Reshaping a nanobody against an ABM domain protein

The target, an ABM domain-containing protein from the bacterial candidate phyla: MKTPMFASIRKYSGAPTLVEELVKRQDEIKSLLGPIRGFHAYYLLKSSDGALSMTVCEDRAGVEESNRVAATWLKDKLPTFANRAPEITIGELQIHLNGQPVTINA

The starting nanobody: QVQLVESGGGLVQAGGSLRLSCAASGFTSRIIPFWWYRQAPGKEREWVAAIQVSGGSTWYADSVKGRFTISRDNAKNTVYLQMNSLKPEDTAVYYCNVLVMDRNGDYSFYWGQGTQVTVSA

This is the structural model for those sequences.
């Protein structure tokens, strides 16, 4: 019997260079999020004026923790991007389909 | 008050080894992970390695993978960085950094003052 997974989507507006700074630090971000119990996946998308990230965990408490950890990290490591809180949406994951493996160049 | 004290830096010839220590004190809540960062003159501070409080998971920057090993003595709240096969490019001030969660679930990062590592050709 599986417990439902949850996702947290963080939308960062007014931050056109944030994605580039986060891509440089992807292994560091892995070390930040990996300790969160139930951490499943992290996705980072470039948007027209900033970034959109998604963290998937095995329960709601995990994604809520990821939001706090992400905000704390941003304030400490990239403070120029911490002036505006992201818009946060949390939802229960209903469909997860895997396609063919792909390599993202980063 | 949370304090981190790095030690073990110094001057070493290329190919040599050093072991850095980071002693943590001044807190009673659980520690999440420890990180090592370094900053060379005129460069941005860069991440080097991380270790998780429980389970012992470790992560390394590509530039040090295979040469550096992070480890922890949980009884002493001390983290170590064993640096082998040192190169002049490893010359930097090395900082430890810790994420601490309080009883309310609030997180804070704390930084040490750094220890100088100089690798001569």
């Amino acid at each position: 019997m599986k417990t439902p997974m949850f996702a947290s989507i963080r939308k960062y507006s007014g931050a056109p260079t944030l994605v580039e700074e986060l891509v440089k630090r992807q292994d560091e971000i892995k070390s930040l999020l990996g300790p969160i119990r139930g951490f499943h996946a992290y996705y980072l998308l470039k948007s027209s004026d900033g970034a959109l990230s998604m963290t998937v965990c095995e329960d709601r408490a995990g994604v809520e923790e990821s939001n706090r950890v992400a905000a704390t990290w941003l304030k400490d490591k990239l403070p120029t991007f911490a002036n505006r809180a992201p818009e946060i949406t949390i939802g229960e994951l209903q469909i997860h389909l895997n396609g063919q493996p792909v390599t993202i160049n980063a | 008050q949370v304090q981190l004290v790095e030690s073990g830096g110094g001057l070493v010839q290329a190919g040599g080894s050093l072991r850095l220590s980071c002693a943590a004190s001044g807190f009673t809540s659980r520690i999440i992970p420890f990180w090592w960062y370094r900053q060379a003159p005129g460069k941005e501070r860069e991440w080097v390695a991380a270790i998780q409080v429980s389970g012992g998971s470790t992560w390394y920057a590509d530039s040090v993978k295979g040469r550096f090993t992070i480890s922890r003595d949980n009884a002493k709240n001390t983290v170590y960085l064993q640096m082998n096969s040192l190169k002049p490019e490893d010359t930097a001030v090395y900082y430890c950094n810790v994420l601490v969660m309080d009883r309310n679930g609030d997180y804070s990062f704390y930084w040490g003052q750094g220890t100088q590592v100089t690798v001569s050709a």

The site is largely helical. One target stretch presents Asp27, Glu28, Lys30, Ser31 and Leu32, with Pro35 in the following loop, and meets the binder's Trp35, Tyr37, Trp47 and CDR2. The other runs from Glu65 to Lys77 and faces CDR3 and the binder's Trp111. Numbering is sequential along each chain, without an antibody scheme.

All structures and outcomes here come from a prediction model and may not reflect real binding. Each variant changes the binder and is compared with the parent, the best design so far.

1. We begin with asparagine 97 to serine and serine 108 to threonine, both in CDR3. Asn97 hydrogen-bonds to the target's Lys77, while Ser108 grazes its Thr72. The predicted verdict is weaker binding, so the parent stays. Thr108 makes the same light contact, but Ser97 loses the lysine, probably because it is too short to reach.

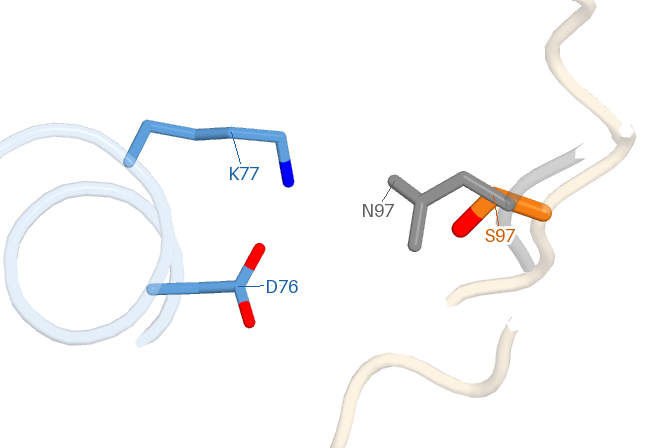
Asparagine 97 to serine near the target's Asp76 and Lys77, with the old side chain gray, the new one orange and target residues blue. Only one of the repeated predictions is pictured each time, with dashes for its possible hydrogen bonds; the discussion ignores those that don't recur across predictions.

2. Next come proline 33 to isoleucine in CDR1 and alanine 50 to leucine in CDR2. The old residues brush the target's Pro35 and Ser31, respectively. Following these changes, the binder is predicted to bind far more weakly. It cannot be placed reliably on the target, so there are no new contacts to read. Either larger side chain might crowd the interface.

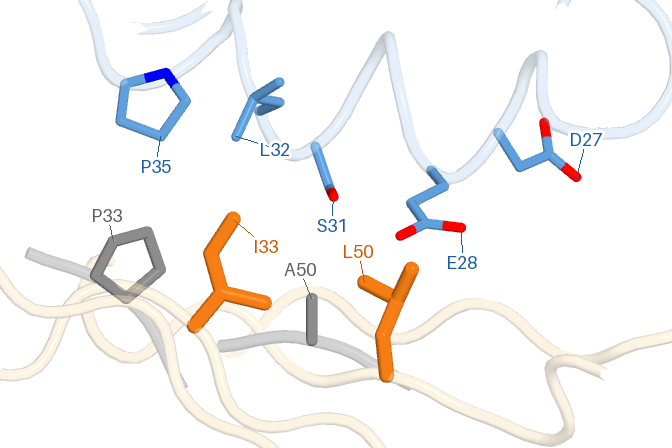
Alanine 50 to leucine and proline 33 to isoleucine, with the target's Asp27, Glu28, Ser31, Leu32 and Pro35.

3. This variant pairs alanine 50 to valine with phenylalanine 109 to leucine. Ala50 sits lightly by the target's Ser31, and Phe109 lies against its Thr72, Trp73 and Asp76. The sequence is expected to bind much more loosely, again without a trustworthy arrangement. Both variants that enlarge Ala50 lose their footing, which suggests little room there, though neither tests it alone.

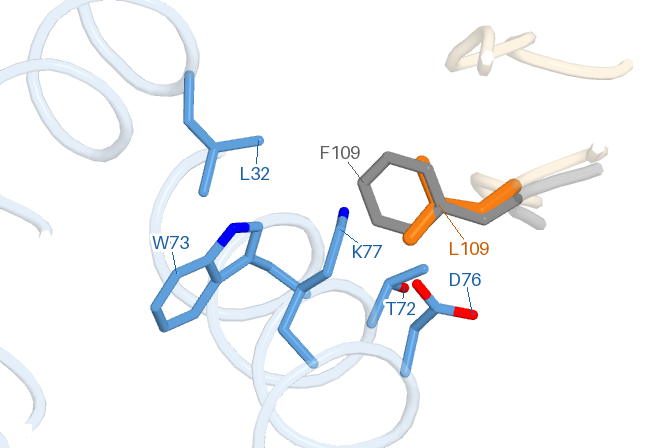
Phenylalanine 109 to leucine, with the target's Leu32, Thr72, Trp73, Asp76 and Lys77.

4. Consider serine 57 to arginine and tyrosine 107 to methionine. Ser57 has no lasting hold on the target, while Tyr107 hydrogen-bonds to its Glu65 and rests on Glu65, Val69 and Thr72. The pair helps predicted binding and becomes the parent. Arg57 hydrogen-bonds to the target's Gly34 backbone. Met107 gives up the tyrosine's hydrogen bond but adds contact with Arg68, perhaps because a flexible chain follows the helix more closely. This variant cannot divide the credit.

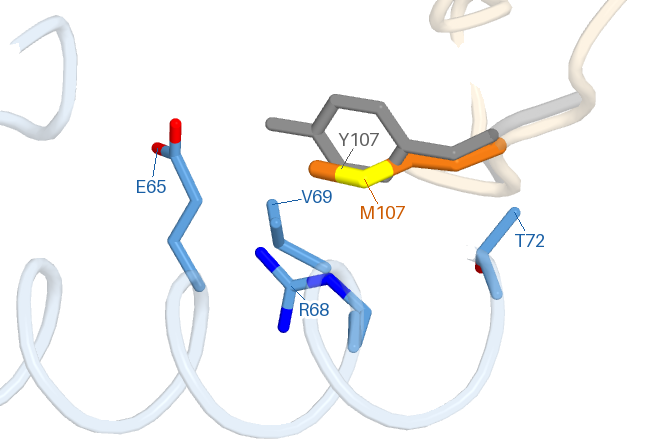
Tyrosine 107 to methionine, with the target's Glu65, Arg68, Val69 and Thr72.

5. Here we have arginine 30 to histidine and tryptophan 59 to histidine. Arg30 just reaches the target's Glu65, and Trp59 covers its Lys30, Ser31 and Pro35. The computed verdict is a loss of affinity. His30 disengages, and His59 no longer reaches Pro35. Elsewhere, the binder's Asn97 loses its bond to Lys77 and its Trp111 stops leaning on Asp76. The smaller ring at 59 plausibly covers too little surface.

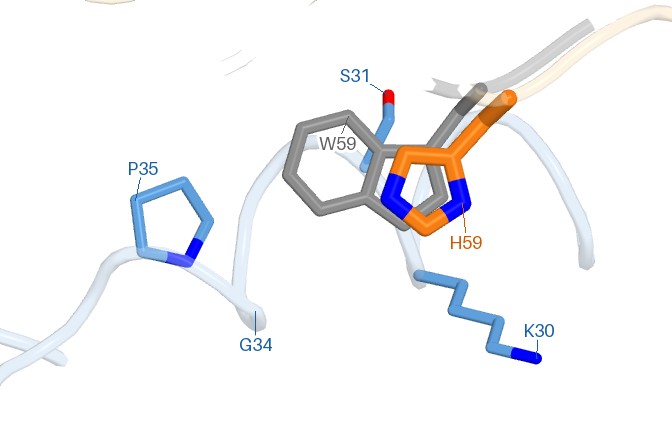
Tryptophan 59 to histidine, with the target's Lys30, Ser31, Gly34 and Pro35.

6. The changes are glutamine 52 to arginine and leucine 99 to phenylalanine. Gln52 rests against the target's Pro35, and Leu99 skims its Val69 and Thr72. With both in place, modelled binding is far weaker, and the complex is too uncertain to interpret. Added bulk at either position could be responsible.

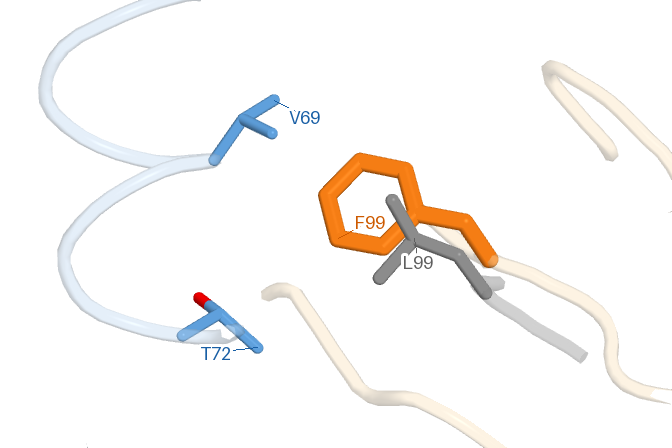
Leucine 99 to phenylalanine, with the target's Val69 and Thr72.

7. Now take isoleucine 32 to leucine with phenylalanine 109 to tryptophan. Ile32 grazes the target's Pro35, while Phe109 sits on its Thr72, Trp73 and Asp76. This sequence is predicted to bind more loosely. The binder's Leu32 makes no persistent contact. Trp109 keeps the phenylalanine's partners, reaches the target's Leu32 and hydrogen-bonds to Thr72, including its backbone. These richer contacts do not explain the decline.

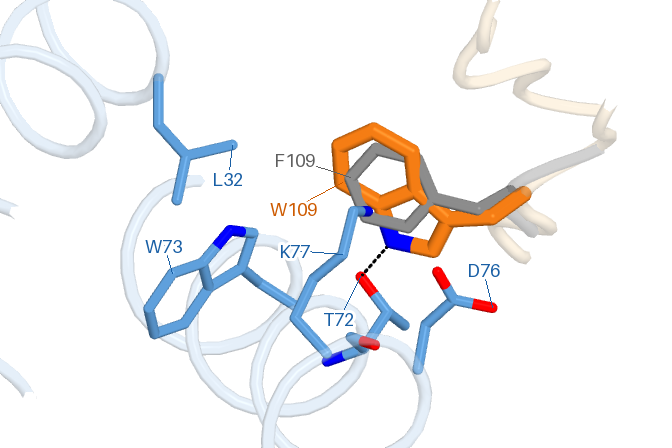
Phenylalanine 109 to tryptophan, with the target's Leu32, Thr72, Trp73, Asp76 and Lys77.

8. Turn to proline 33 to arginine and phenylalanine 109 to tyrosine. The proline lies at the edge of the target's Pro35, and the phenylalanine against its Thr72, Trp73 and Asp76. Together they hurt predicted binding badly, leaving no dependable model of the complex. A long charged chain at 33 or an added hydroxyl at 109 may be hard to accommodate.

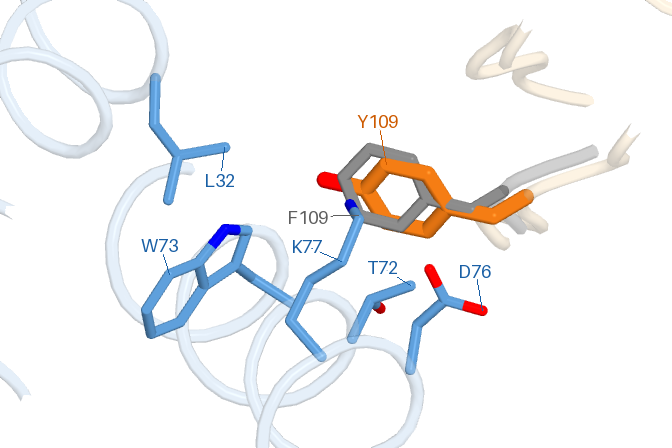
Phenylalanine 109 to tyrosine, with the target's Leu32, Thr72, Trp73, Asp76 and Lys77.

9. This variant carries arginine 30 to alanine and arginine 57 to leucine. Arg30 brushes the target's Glu65, and Arg57 bonds to its Gly34 backbone. The predicted verdict is poorer binding. Neither replacement holds on to the target. Both variants that remove Arg30 decline, so its charge near Glu65 may be useful, although each includes another change.

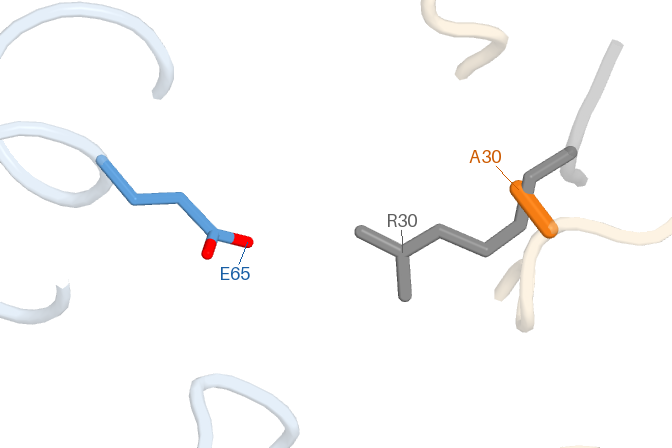
Arginine 30 to alanine, with the target's Glu65.

10. Next are proline 33 to alanine and phenylalanine 109 to valine, at the light contact with the target's Pro35 and the broad one with its Thr72, Trp73 and Asp76. Afterwards, the binder is expected to bind more weakly. Ala33 still grazes Pro35, but Val109 retains only Asp76. The binder's Trp47 gains Ser31 and its Trp59 gains Gly34, while Asn97 lets go of Lys77. Valine is probably too small to replace the ring.

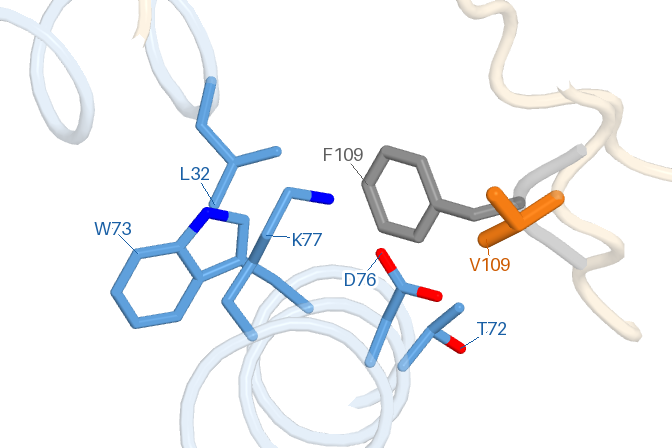
Phenylalanine 109 to valine, with the target's Leu32, Thr72, Trp73, Asp76 and Lys77.

11. Phenylalanine 109 to tryptophan now appears alone, replacing the ring that meets the target's Thr72, Trp73 and Asp76. The sequence binds far more loosely in the prediction. Trp109 again adds the target's Leu32 and a bond to the Thr72 backbone, and the binder's Trp47 and Trp59 gain Ser31 and Gly34. However, its Met107 loses Glu65 and its Trp111 no longer lies against Asp76. I infer that the larger ring disturbs the seating of its neighbours.

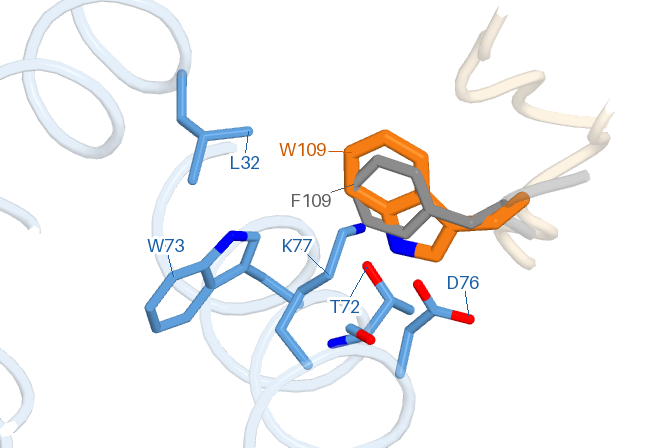
Phenylalanine 109 to tryptophan as a single change, with the target's Leu32, Thr72, Trp73, Asp76 and Lys77.

12. Consider proline 33 to serine with methionine 107 to leucine. Pro33 skims the target's Pro35, while Met107 spans its Glu65, Arg68, Val69 and Thr72. The pair helps computed binding and is carried forward. Ser33 has no consistent contact, and Leu107 keeps all but Glu65. The binder's Trp35 trades its hydrogen bond to Ser31 for contact with Glu28, and Trp59 extends to Gly34. Leucine may fit the helix more snugly, or removing proline may let CDR1 settle.

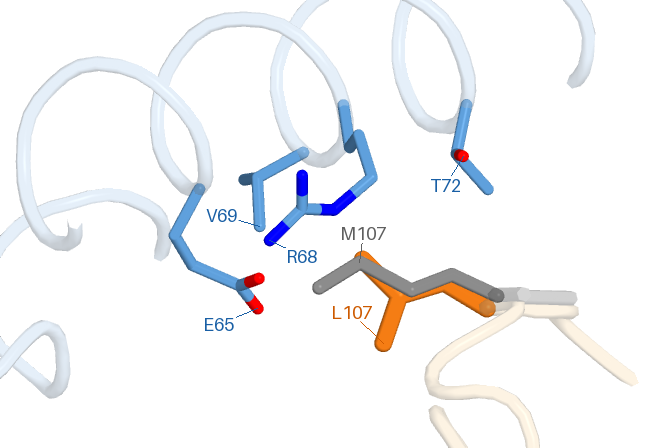
Methionine 107 to leucine, with the target's Glu65, Arg68, Val69 and Thr72.

13. Here the changes are tryptophan 59 to phenylalanine and asparagine 97 to threonine. Trp59 now covers the target's Lys30, Ser31, Gly34 and Pro35, and Asn97 bonds to its Lys77. The modelled verdict is a large drop in affinity. Phe59 keeps only Ser31, and Thr97 disengages. As in variants 1 and 5, the smaller replacements seem to lack reach, here on both sides of the site.

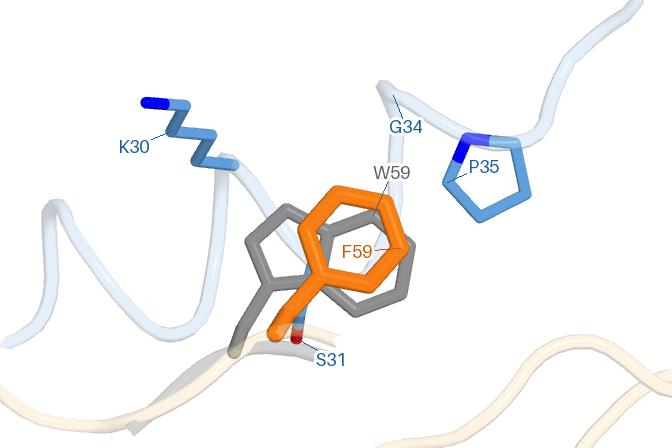
Tryptophan 59 to phenylalanine, with the target's Lys30, Ser31, Gly34 and Pro35.

14. We move to leucine 107 to valine and phenylalanine 109 to glycine. Leu107 lies on the target's Arg68, Val69 and Thr72, and Phe109 on its Thr72, Trp73 and Asp76. Following these changes, predicted binding is much weaker. Val107 keeps its partners and adds a backbone hydrogen bond to Thr72, which Gly109 only grazes. The binder's Met101 reaches Glu65, its Gly105 backbone bonds to Arg68, and its Trp35 swaps Glu28 for the Ser31 bond. Apparently none of this compensates for the missing ring.

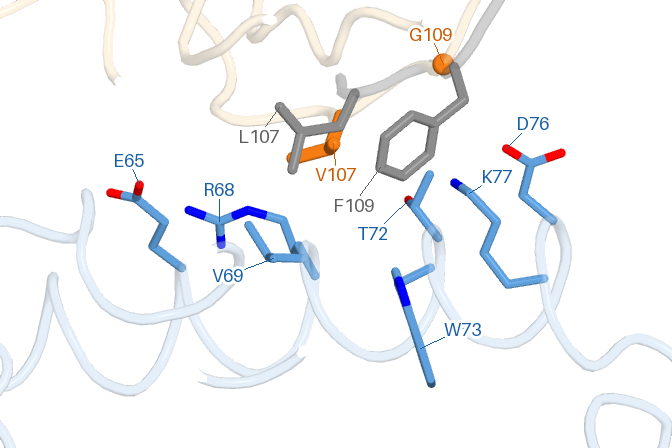
Leucine 107 to valine and phenylalanine 109 to glycine, with the target's Glu65, Arg68, Val69, Thr72, Trp73, Asp76 and Lys77.

15. This variant has glutamine 52 to alanine and serine 108 to lysine. Gln52 leans on the target's Pro35, and Ser108 brushes its Thr72. The sequence is expected to bind about as tightly as the parent, which stays. Both contacts survive. Alanine's methyl seems sufficient against the proline, suggesting that the glutamine's amide contributes little.

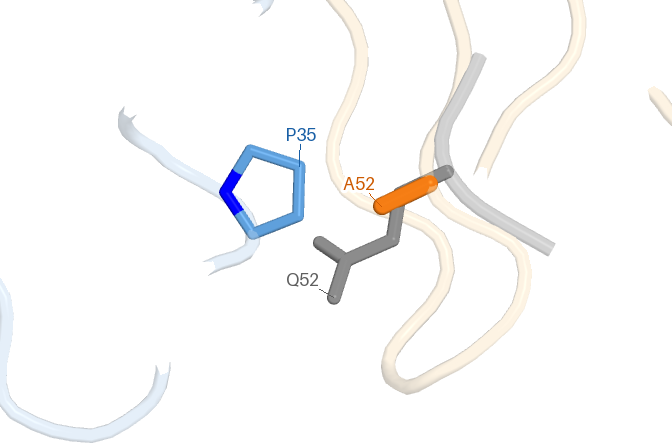
Glutamine 52 to alanine, with the target's Pro35.

16. Take serine 108 to asparagine with phenylalanine 109 to leucine. The serine grazes the target's Thr72, while the ring lies across its Thr72, Trp73 and Asp76. The pair hurts predicted binding. Asn108 drifts clear, and Leu109 loses Trp73. The binder's Tyr37 gains a bond to Lys77, and its Trp35 again exchanges Glu28 for the Ser31 bond. Like valine and glycine, leucine misses the target's tryptophan, a likely cost.

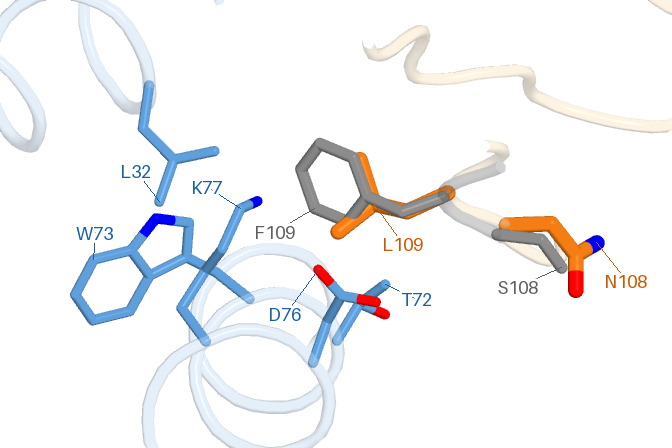
Phenylalanine 109 to leucine and serine 108 to asparagine, with the target's Leu32, Thr72, Trp73, Asp76 and Lys77.

17. Next is methionine 101 to arginine, alone, where the methionine only skims the target's Glu65. The computed verdict is stronger binding, and this becomes the parent. Arg101 forms a salt bridge with Glu65. It also approaches the target's like-charged Arg68, but the attraction to the glutamate appears to outweigh that repulsion.

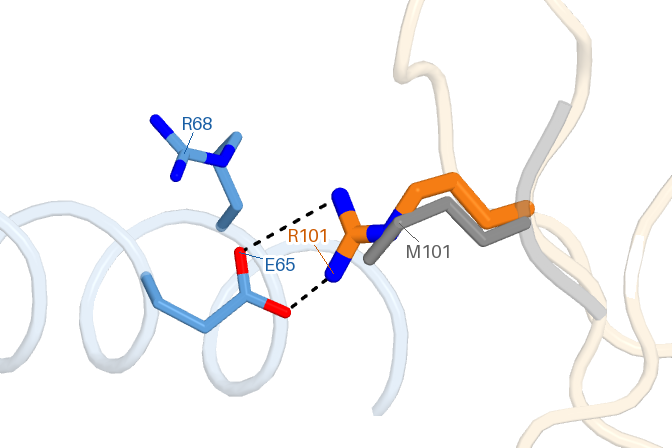
Methionine 101 to arginine, with the target's Glu65 and Arg68.

18. Serine 108 to lysine returns on its own, at the glancing contact with the target's Thr72. With it, the binder is predicted to bind about as strongly as before, and the parent is retained. Lys108 also just brushes Thr72, so its charge presumably finds no useful partner.

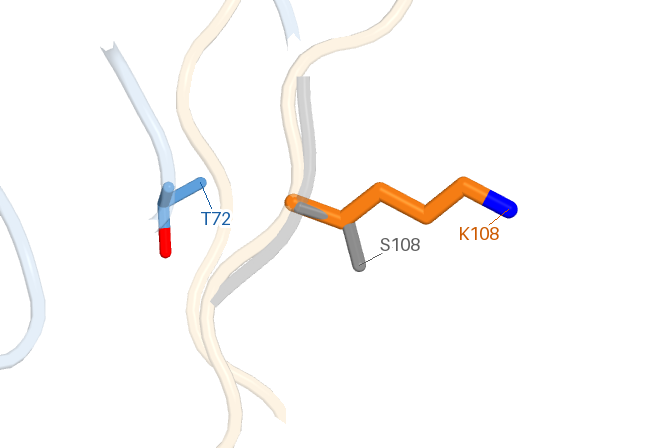
Serine 108 to lysine, with the target's Thr72.

19. Consider arginine 57 to glutamine, replacing the side chain that bonds to the target's Gly34 backbone. It makes little difference to predicted binding, and the parent keeps its arginine. Gln57 has no lasting contact, so that bond looks dispensable. This hints that position 107 drove the gain in variant 4, and that the lost bond alone does not explain variant 9.

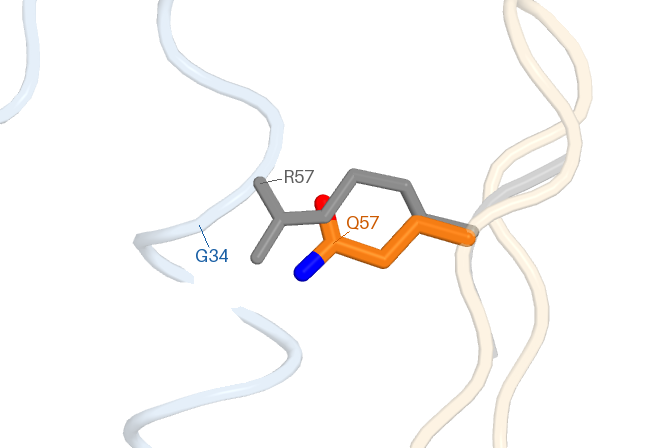
Arginine 57 to glutamine, with the target's Gly34.

The best design is variant 17, which differs from the start at Ser33, Arg57, Arg101 and Leu107. It is predicted to bind far better, with a confidently modelled interface.

Its sequence: QVQLVESGGGLVQAGGSLRLSCAASGFTSRIISFWWYRQAPGKEREWVAAIQVSGGRTWYADSVKGRFTISRDNAKNTVYLQMNSLKPEDTAVYYCNVLVRDRNGDLSFYWGQGTQVTVSA

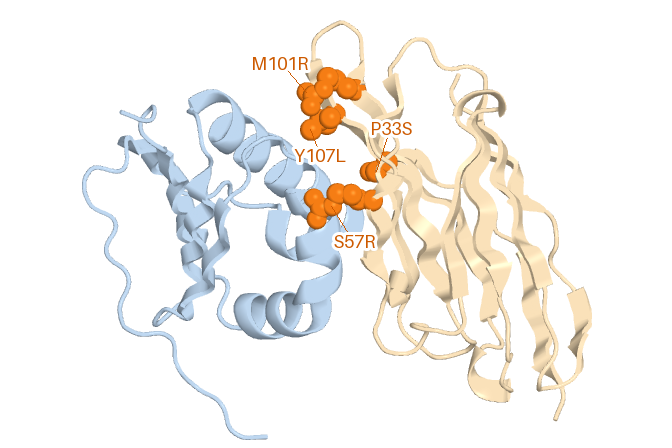
The whole final complex, with the target pale blue, the binder pale orange and side chains that differ from the start as orange spheres.

Along the target's Glu65 to Lys77 stretch, the predictions favor a positive charge at binder position 101 to meet Glu65, an aliphatic chain such as leucine at 107 over Arg68, Val69 and Thr72, and asparagine at 97 to reach Lys77. At 109 they favor phenylalanine against Trp73: every variant with a larger or smaller residue there fares worse, even when it gains hydrogen bonds.

On the other stretch, they favor the broad ring of the binder's Trp59 across the target's Lys30 to Pro35. The binder's Trp35, Tyr37, Trp47 and Trp111 also carry the interface, though none is varied. Binder positions 52, 57 and 108 accept some substitutions with little predicted effect.

On the weaker evidence of paired changes, the predictions favor keeping the binder's Arg30, keeping its positions 33 and 50 small, and avoiding extra bulk at 52 and 99 or shorter side chains at 59 and 97.